The target was an LTXXQ motif family protein from Sphingobacteriales.

Target sequence: MNGKLKKGIWSIIFCMTLSASLFAQDHRERYEQIEAIKVAFITKKLDLTTDEAQKFWPVYNNYQKELMELMKKRREDRQKADIAPNDKINADLAYESKMLDLKKKYKKLYSRAIPAEKILLLYQAEREFREHLIKQLNHRRKSSN

Starting binder sequence: MSSDVFDSGSSPREILIYFLASQLSDFGNDPSDPDAIDALIDELEENIDEIAELVLEIAAELV

In silico complex, binder last:
Amino acid sequence: MNGKLKKGIWSIIFCMTLSASLFAQDHRERYEQIEAIKVAFITKKLDLTTDEAQKFWPVYNNYQKELMELMKKRREDRQKADIAPNDKINADLAYESKMLDLKKKYKKLYSRAIPAEKILLLYQAEREFREHLIKQLNHRRKSSN
Amino acid sequence: MSSDVFDSGSSPREILIYFLASQLSDFGNDPSDPDAIDALIDELEENIDEIAELVLEIAAELV
């Protein structure tokens, strides 16, 4: 059990569903707007030049796709019935190893597009976003109920 | 995933779900609860429209 996820984030996410029934429509434009805002935020945070942005964004987008596919594959494999416990342990270790390899691969690929200091800024930008997300989730929990 | 069922390309909605899952799962690789990440993804999928509004608020604060 992930104790950190169980202690607060689950309750916050659950409380937010109480308003979801107002408009259950396809908001594809909203999600595309979020992607555009993410691009603008990271470009500004890293102070990407035009040349850097043209080389960086295909790499970043490919990383996000590969990460998602790896997480989907892990989830899919875990849903299979009749997997022996030892095979479950080995599969989990294999996916952790693949996640680390993916990070190493993309650090190398980022190095071809932007200088190392901007790679550090990328990781800092992701940490900053995560910290704000956690704060907002906690704030809504306190304010809603 | 309304009109693009079985599309081999990832939708912006699905990309956001897994991006958030990757960010939030950094809280725990708990070997005693290996299903925690899957449960997080389920909760994100159920609530993603409200969470998307939160993401937009965060983006406005970070600008």
């Amino acid at each position: 059990m992930n104790g950190k996820l169980k202690k607060g984030i689950w309750s916050i996410i659950f409380c937010m569903t109480l308003s979801a029934s107002l408009f259950a429509q396809d908001h594809r434009e909203r999600y595309e707007q979020i992607e555009a805002i993410k691009v603008a935020f990271i470009t500004k945070k890293l102070d990407l030049t035009t040349d850097e942005a043209q080389k960086f964004w295909p790499v970043y987008n490919n990383y996000q796709k590969e990460l998602m596919e790896l997480m989907k594959k892990r989830r899919e494999d875990r849903q299979k019935a009749d997997i022996a416990p030892n095979d479950k342990i080995n599969a989990d270790l294999a996916y952790e190893s693949k996640m680390l390899d993916l990070k190493k691969k993309y650090k190398k690929l980022y190095s071809r597009a932007i200088p190392a200091e901007k790679i550090l800024l990328l990781y800092q930008a992701e940490r900053e976003f995560r910290e704000h997300l956690i704060k907002q989730l906690n704030h809504r929990r306190k304010s809603s109920n | 995933m309304s009109s693009d069922v079985f599309d081999s390309g990832s939708s912006p909605r699905e990309i956001l779900i897994y991006f958030l899952a990757s960010q939030l799962s950094d809280f725990g690789n708990d070997p005693s609860d290996p299903d925690a990440i899957d449960a997080l993804i389920d909760e994100l999928e159920e609530n993603i429209d409200e969470i998307a509004e939160l993401v937009l608020e965060i983006a406005a604060e970070l600008v």

All structures and effects described here were model predictions, untested by experiment.

## Mutant 1

The starting binder, the first template, received Q to E at position 23 and S to I at position 32. Q23 had grazed target E126 and R130; loop residue S32 had no stable contact. With both installed, the binder was predicted to be inferior, and they were dropped. E23 packed on target R130 but sat near E126, while I32 brushed target E96. Repulsion between E23 and E126 was a plausible cause, though neither change was isolated.

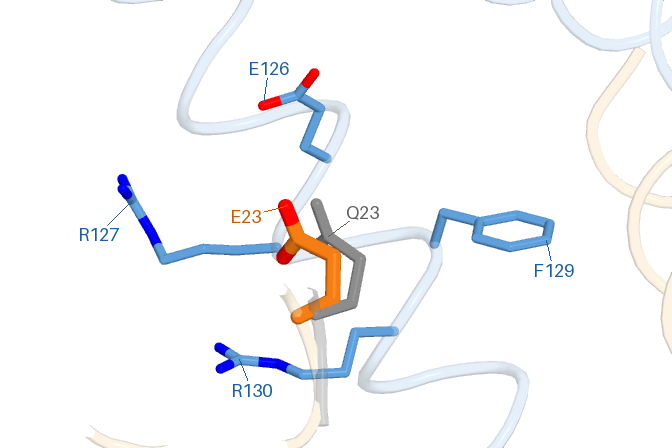
Q to E at position 23 near target E126 and R130, with the old side chain gray, the new one orange and target residues blue. The close-ups each come from a single predicted structure, whose polar contacts are dashed; the text counts only contacts that most of the models share.

## Mutant 2

A to R at position 36 replaced a helix 3 residue with no lasting target contact. Given this change, the binder was expected to bind about as before, so the template stood. R36 found no steady partner either, which probably left its charge with little to contribute.

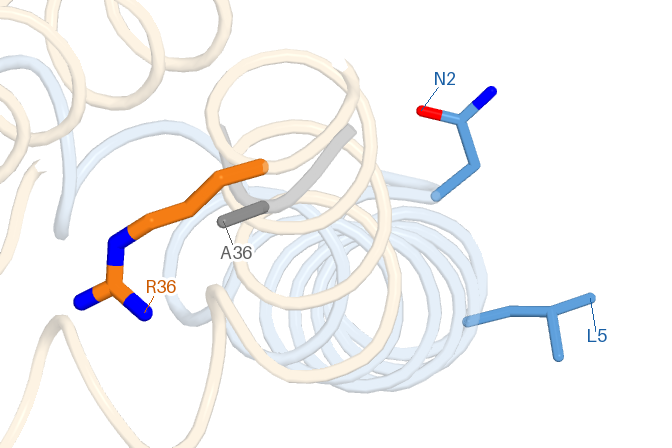
A to R at position 36, with target N2 and L5.

## Mutant 3

L to Y at position 62 altered a helix 3 residue packed against target F41, E128, F129 and H132. The resulting binder was modelled as about as tight as the template, which was retained. Y62 kept only F41 and H132, while binder F19 reached target E126 and binder E61 hydrogen-bonded to H132. Gains and losses may have balanced.

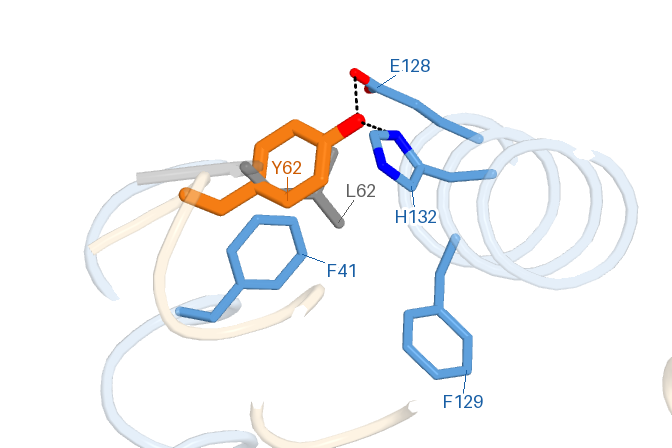
L to Y at position 62, with target F41, E128, F129 and H132.

## Mutant 4

A to E at position 52 came with E to R at position 61, both in helix 3. A52 had packed on target Y31, and E61 had skimmed target H132 and Q136. The pair weakened predicted binding and was discarded. E52 hydrogen-bonded to target H27 and packed on R30 and I34, while R61 only grazed Q136. The binder shifted, and its D49 lost a hydrogen bond to target Y31. The larger E52 may have forced that move, but the changes were not separated.

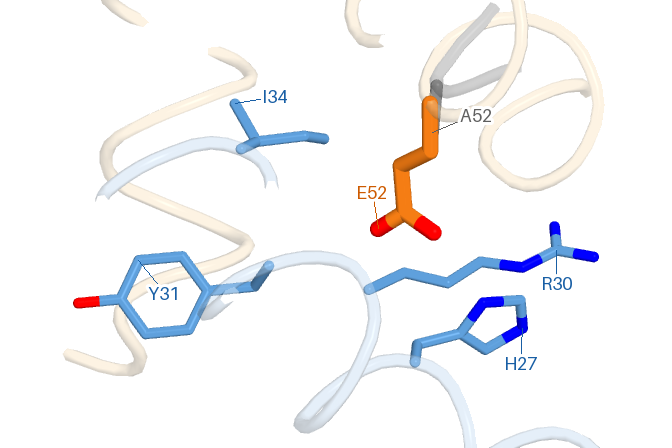
A to E at position 52, with target H27, R30, Y31 and I34.

## Mutant 5

E to D at position 45 shortened a helix 3 side chain salt-bridged to target R75. Computed binding stayed roughly level, and the template was unchanged. D45 made no steady contact. The bridge was perhaps dispensable because binder D42 also paired with R75.

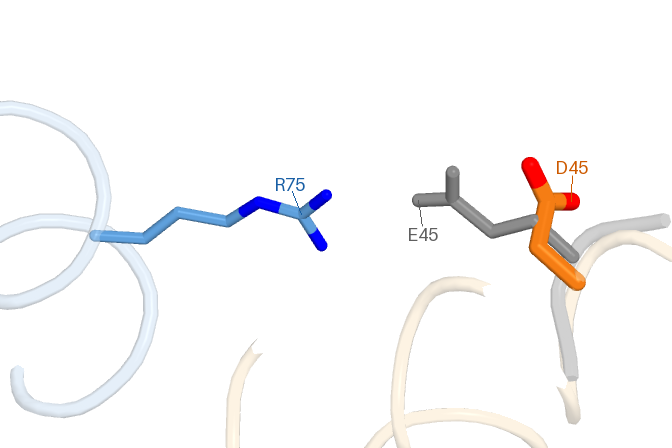
E to D at position 45, with target R75.

## Mutant 6

E to P at position 53 replaced the helix 3 partner in a salt bridge with target R30. Bearing this change, the binder had similar predicted strength, and it was not adopted. Binder P53 and A52 both packed on R30, possibly offsetting the lost bridge and proline's usual cost in a helix.

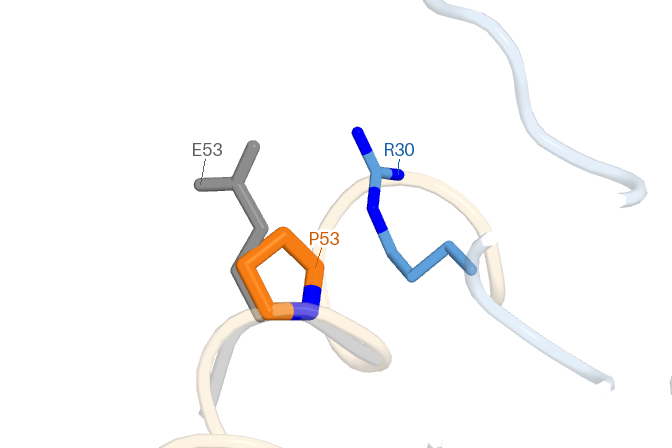
E to P at position 53, with target R30.

## Mutant 7

S to G at position 32 removed a loop side chain that had no stable target contact. With glycine installed, the binder was predicted to be about equivalent, so serine stayed. G32 was also out of contact. Binder F27 gained packing on target M99, while binder D49 lost a backbone hydrogen bond to target R30, apparently an even trade.

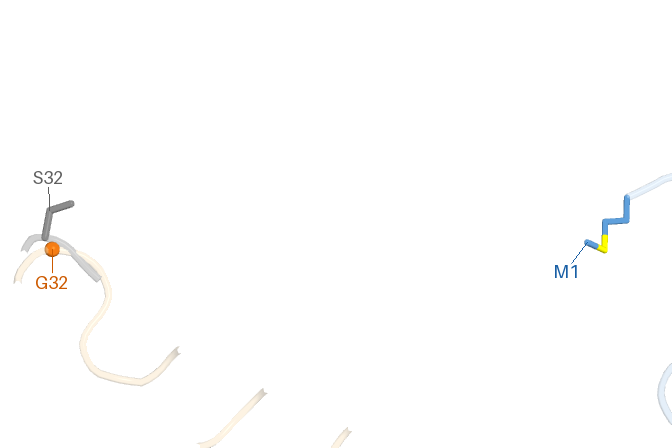
S to G at position 32, with target M1.

## Mutant 8

D to N at position 42 neutralized a helix 3 residue salt-bridged to target R75. Given asparagine, the binder was expected to bind much the same, and the template was kept. Binder N42 and Y18 both hydrogen-bonded to R75, suggesting that neutral polar groups could stand in for this charge.

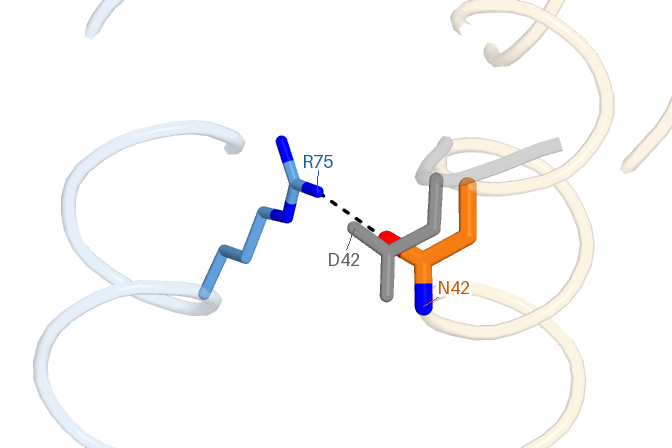
D to N at position 42, with target R75.

## Mutant 9

E to F at position 57, in helix 3, replaced a salt bridge partner of target R140. This mutant was modelled as roughly as tight as the template and was set aside. F57 found no lasting contact, so the bridge had probably contributed little, as is common for exposed charge pairs.

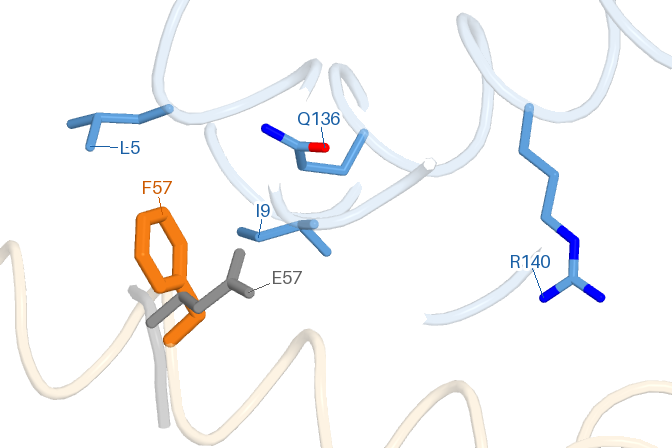
E to F at position 57, with target Q136 and R140.

## Mutant 10

D to S at position 30 and P to K at position 34 both fell in the binder's central loop. D30 had no steady contact; P34 had packed on target R78 and made a backbone hydrogen bond to R74. The changes reduced computed binding and were dropped. S30 remained unengaged. K34 kept the hydrogen bond, packed on target R74, D92 and E96, and salt-bridged to E96. These contacts did not explain the decline; either change might have loosened the loop.

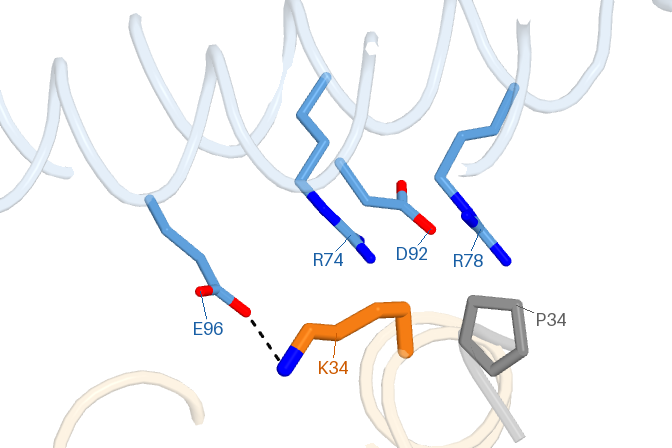
P to K at position 34, with target R74, R78, D92 and E96.

## Mutant 11

G to P at position 28 changed a loop residue with no stable target contact. Predicted binding went up, and this mutant became the template. P28 only brushed target E96, but the binder repositioned: its F27 now packed on target E96, M99 and L100, while its I58 left target F129. Proline restricts the backbone and may have held F27 against this largely nonpolar patch.

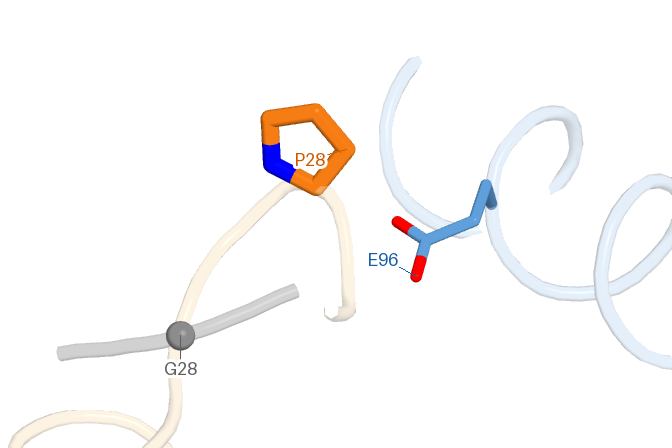
G to P at position 28, with the old binder laid onto the new pose and target E96 shown.

## Mutant 12

Q to K at position 23, in helix 2, was paired with I to E at position 41, in helix 3. Q23 had packed on and hydrogen-bonded to target R130, and I41 had rested on target R75. Bearing both, the binder was predicted to bind far less strongly, and they were discarded. No reliable bound structure emerged. K23 might have repelled R130, or E41 might have disrupted nonpolar packing, but neither could be singled out.

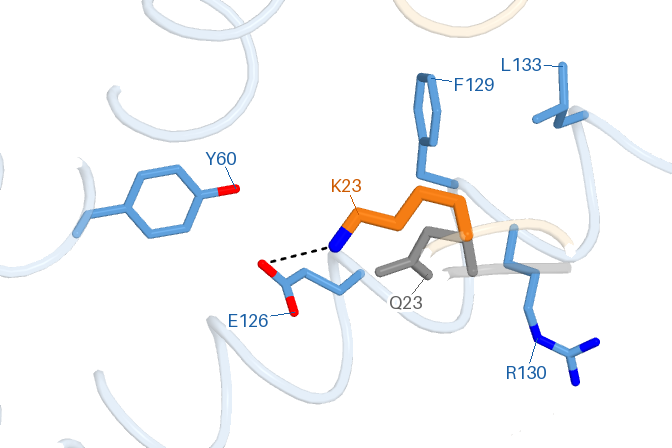
Q to K at position 23, with target E126, F129 and R130.

## Mutant 13

S to D at position 10 accompanied L to V at position 56. Loop residue S10 had grazed target K65 and M68; L56, in helix 3, had packed on target R30 and I34. With both installed, the binder was predicted to be superior and became the template. D10 packed on M68 despite the like charge of nearby target E69, and V56 had no steady contact. Binder L20, N47 and E50 gained contacts with target R130, R141 and L137, respectively, while binder E53 lost its bridge to R30. The benefit may have been indirect, and neither change could be credited alone.

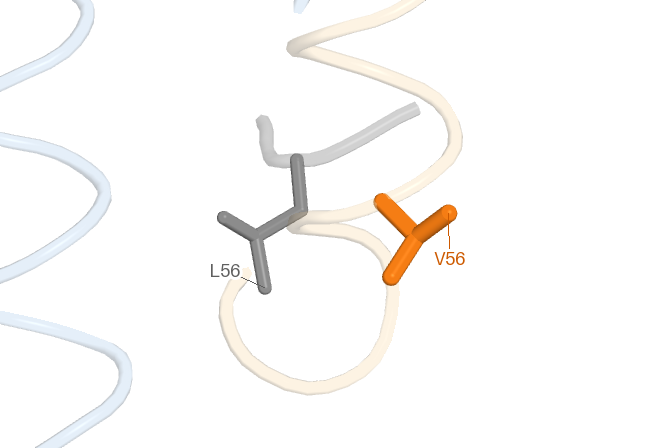
L to V at position 56, with the old binder laid onto the new pose.

## Mutant 14

L to A at position 62 trimmed a side chain packed on target I37, F41, F129 and H132. Given alanine, the binder was expected to bind worse, so leucine stayed. A62 held none of those contacts, and binder I58 lost target L133. Since tyrosine had been tolerated earlier, this hydrophobic patch appeared to need a bulky side chain.

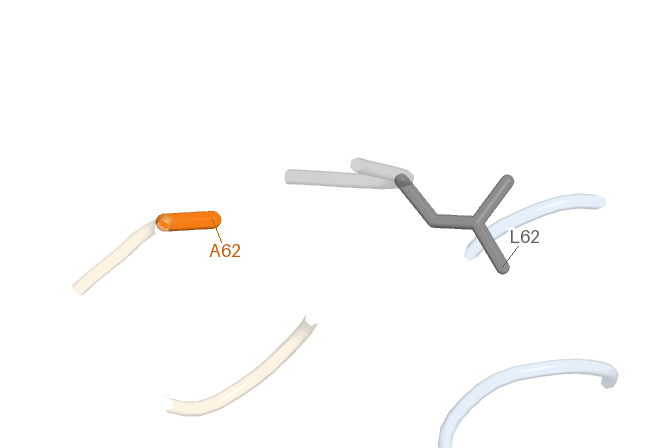
L to A at position 62, with the old binder laid onto the new pose.

## Mutant 15

M to F at position 1 was combined with L to Q at position 24. Terminal M1 had packed on target P58, and L24, in helix 2, on target R130. The mutant was modelled as a looser binder than the template and was dropped. Neither new residue made steady contact. Binder F19 gained R130, but binder Q23 lost its packing there and F27 left target E96. Making position 24 polar may have hurt, although it was not tested alone.

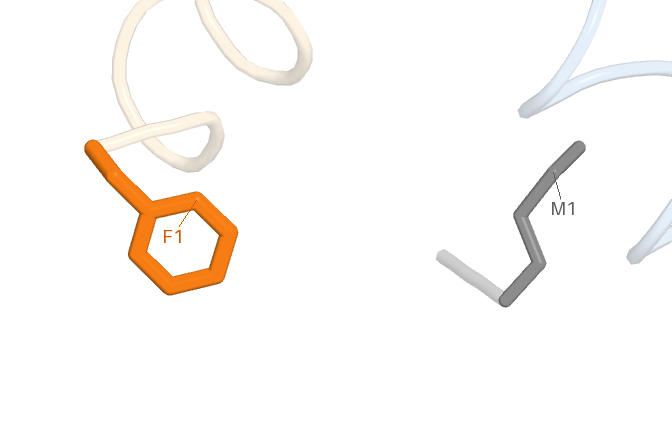
M to F at position 1, with the old binder laid onto the new pose.

## Mutant 16

S to G at position 32 was tried on the current template, where S32 still had no stable contact. The change greatly improved predicted binding and was carried forward. G32 itself stayed out of contact, but the binder shifted. Its S2 hydrogen-bonded to target E35 and its F6 packed on target R28 and Y31, while its P12 and R13 left Y31. Glycine had been neutral in mutant 7, so its flexibility probably helped only alongside the intervening changes, perhaps the nearby P28.

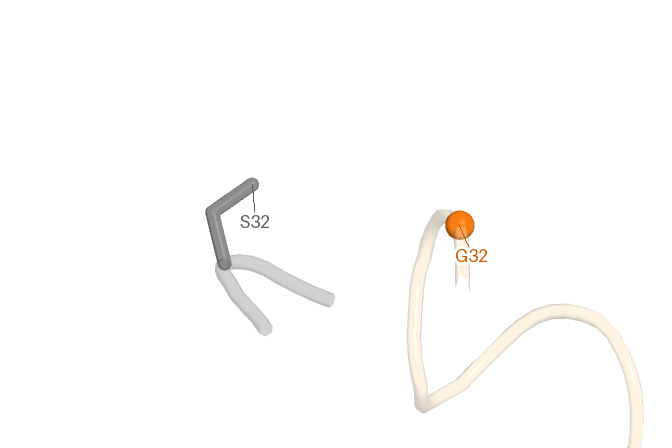
S to G at position 32, with the old binder laid onto the new pose.

## Mutant 17

I to V at position 48 shortened a helix 3 residue that skimmed target H27. Computed binding held about steady, and the template stood. V48 grazed H27 in the same way, and binder P12 lost packing on target R28. Position 48 seemed too peripheral for one methyl group to matter.

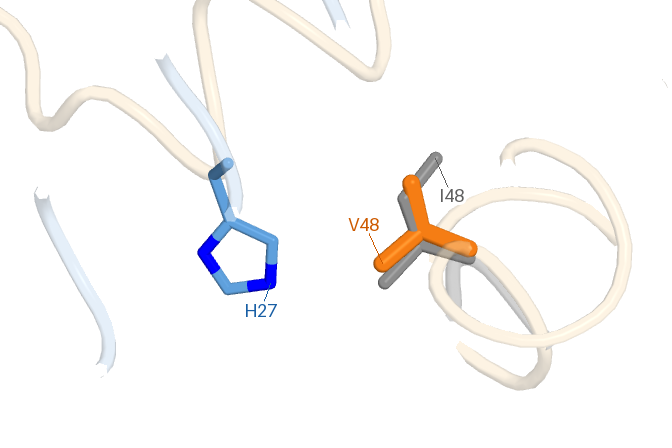
I to V at position 48, with target H27.

## The final design

Mutant 16 was the best overall, with a confidently modelled interface and far better predicted binding than the start. It carried S to D at position 10, G to P at position 28, S to G at position 32 and L to V at position 56.

Final binder sequence: MSSDVFDSGDSPREILIYFLASQLSDFPNDPGDPDAIDALIDELEENIDEIAELVVEIAAELV

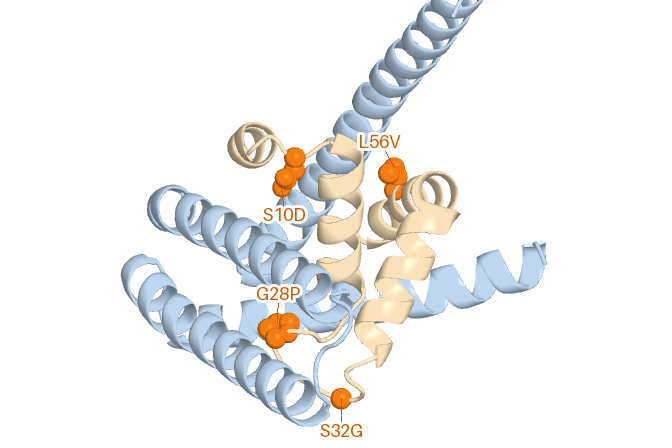
The final complex, with the target pale blue, the binder pale orange and side chains that differ from the start as orange spheres.

The predictions favored broad nonpolar packing on the target's helices. Binder F6, L16 and F19 covered target Y31, and binder F27 lay against target L67, L70, M71 and M99. Binder L24, V55 and I58 met target L133 and L137. Position 62 needed a large side chain, leucine or tyrosine rather than alanine, against target F41 and its neighbors.

Acidic binder residues suited the target's arginines: D35, D38, D42 and E45 served the R74, R75 and R78 cluster, and E57 and E61 served R140. Individual bridges were nonetheless expendable when tested on the starting design. Neutral Q23 finally hydrogen-bonded to target K38 and Q64.

The predictions also favored P28 and G32 in the central loop, probably for backbone shape rather than direct contact. They disfavored shrinking L62 and, less certainly because these changes came in pairs, placing a charge at position 23, 41 or 52, making position 24 polar, or replacing P34.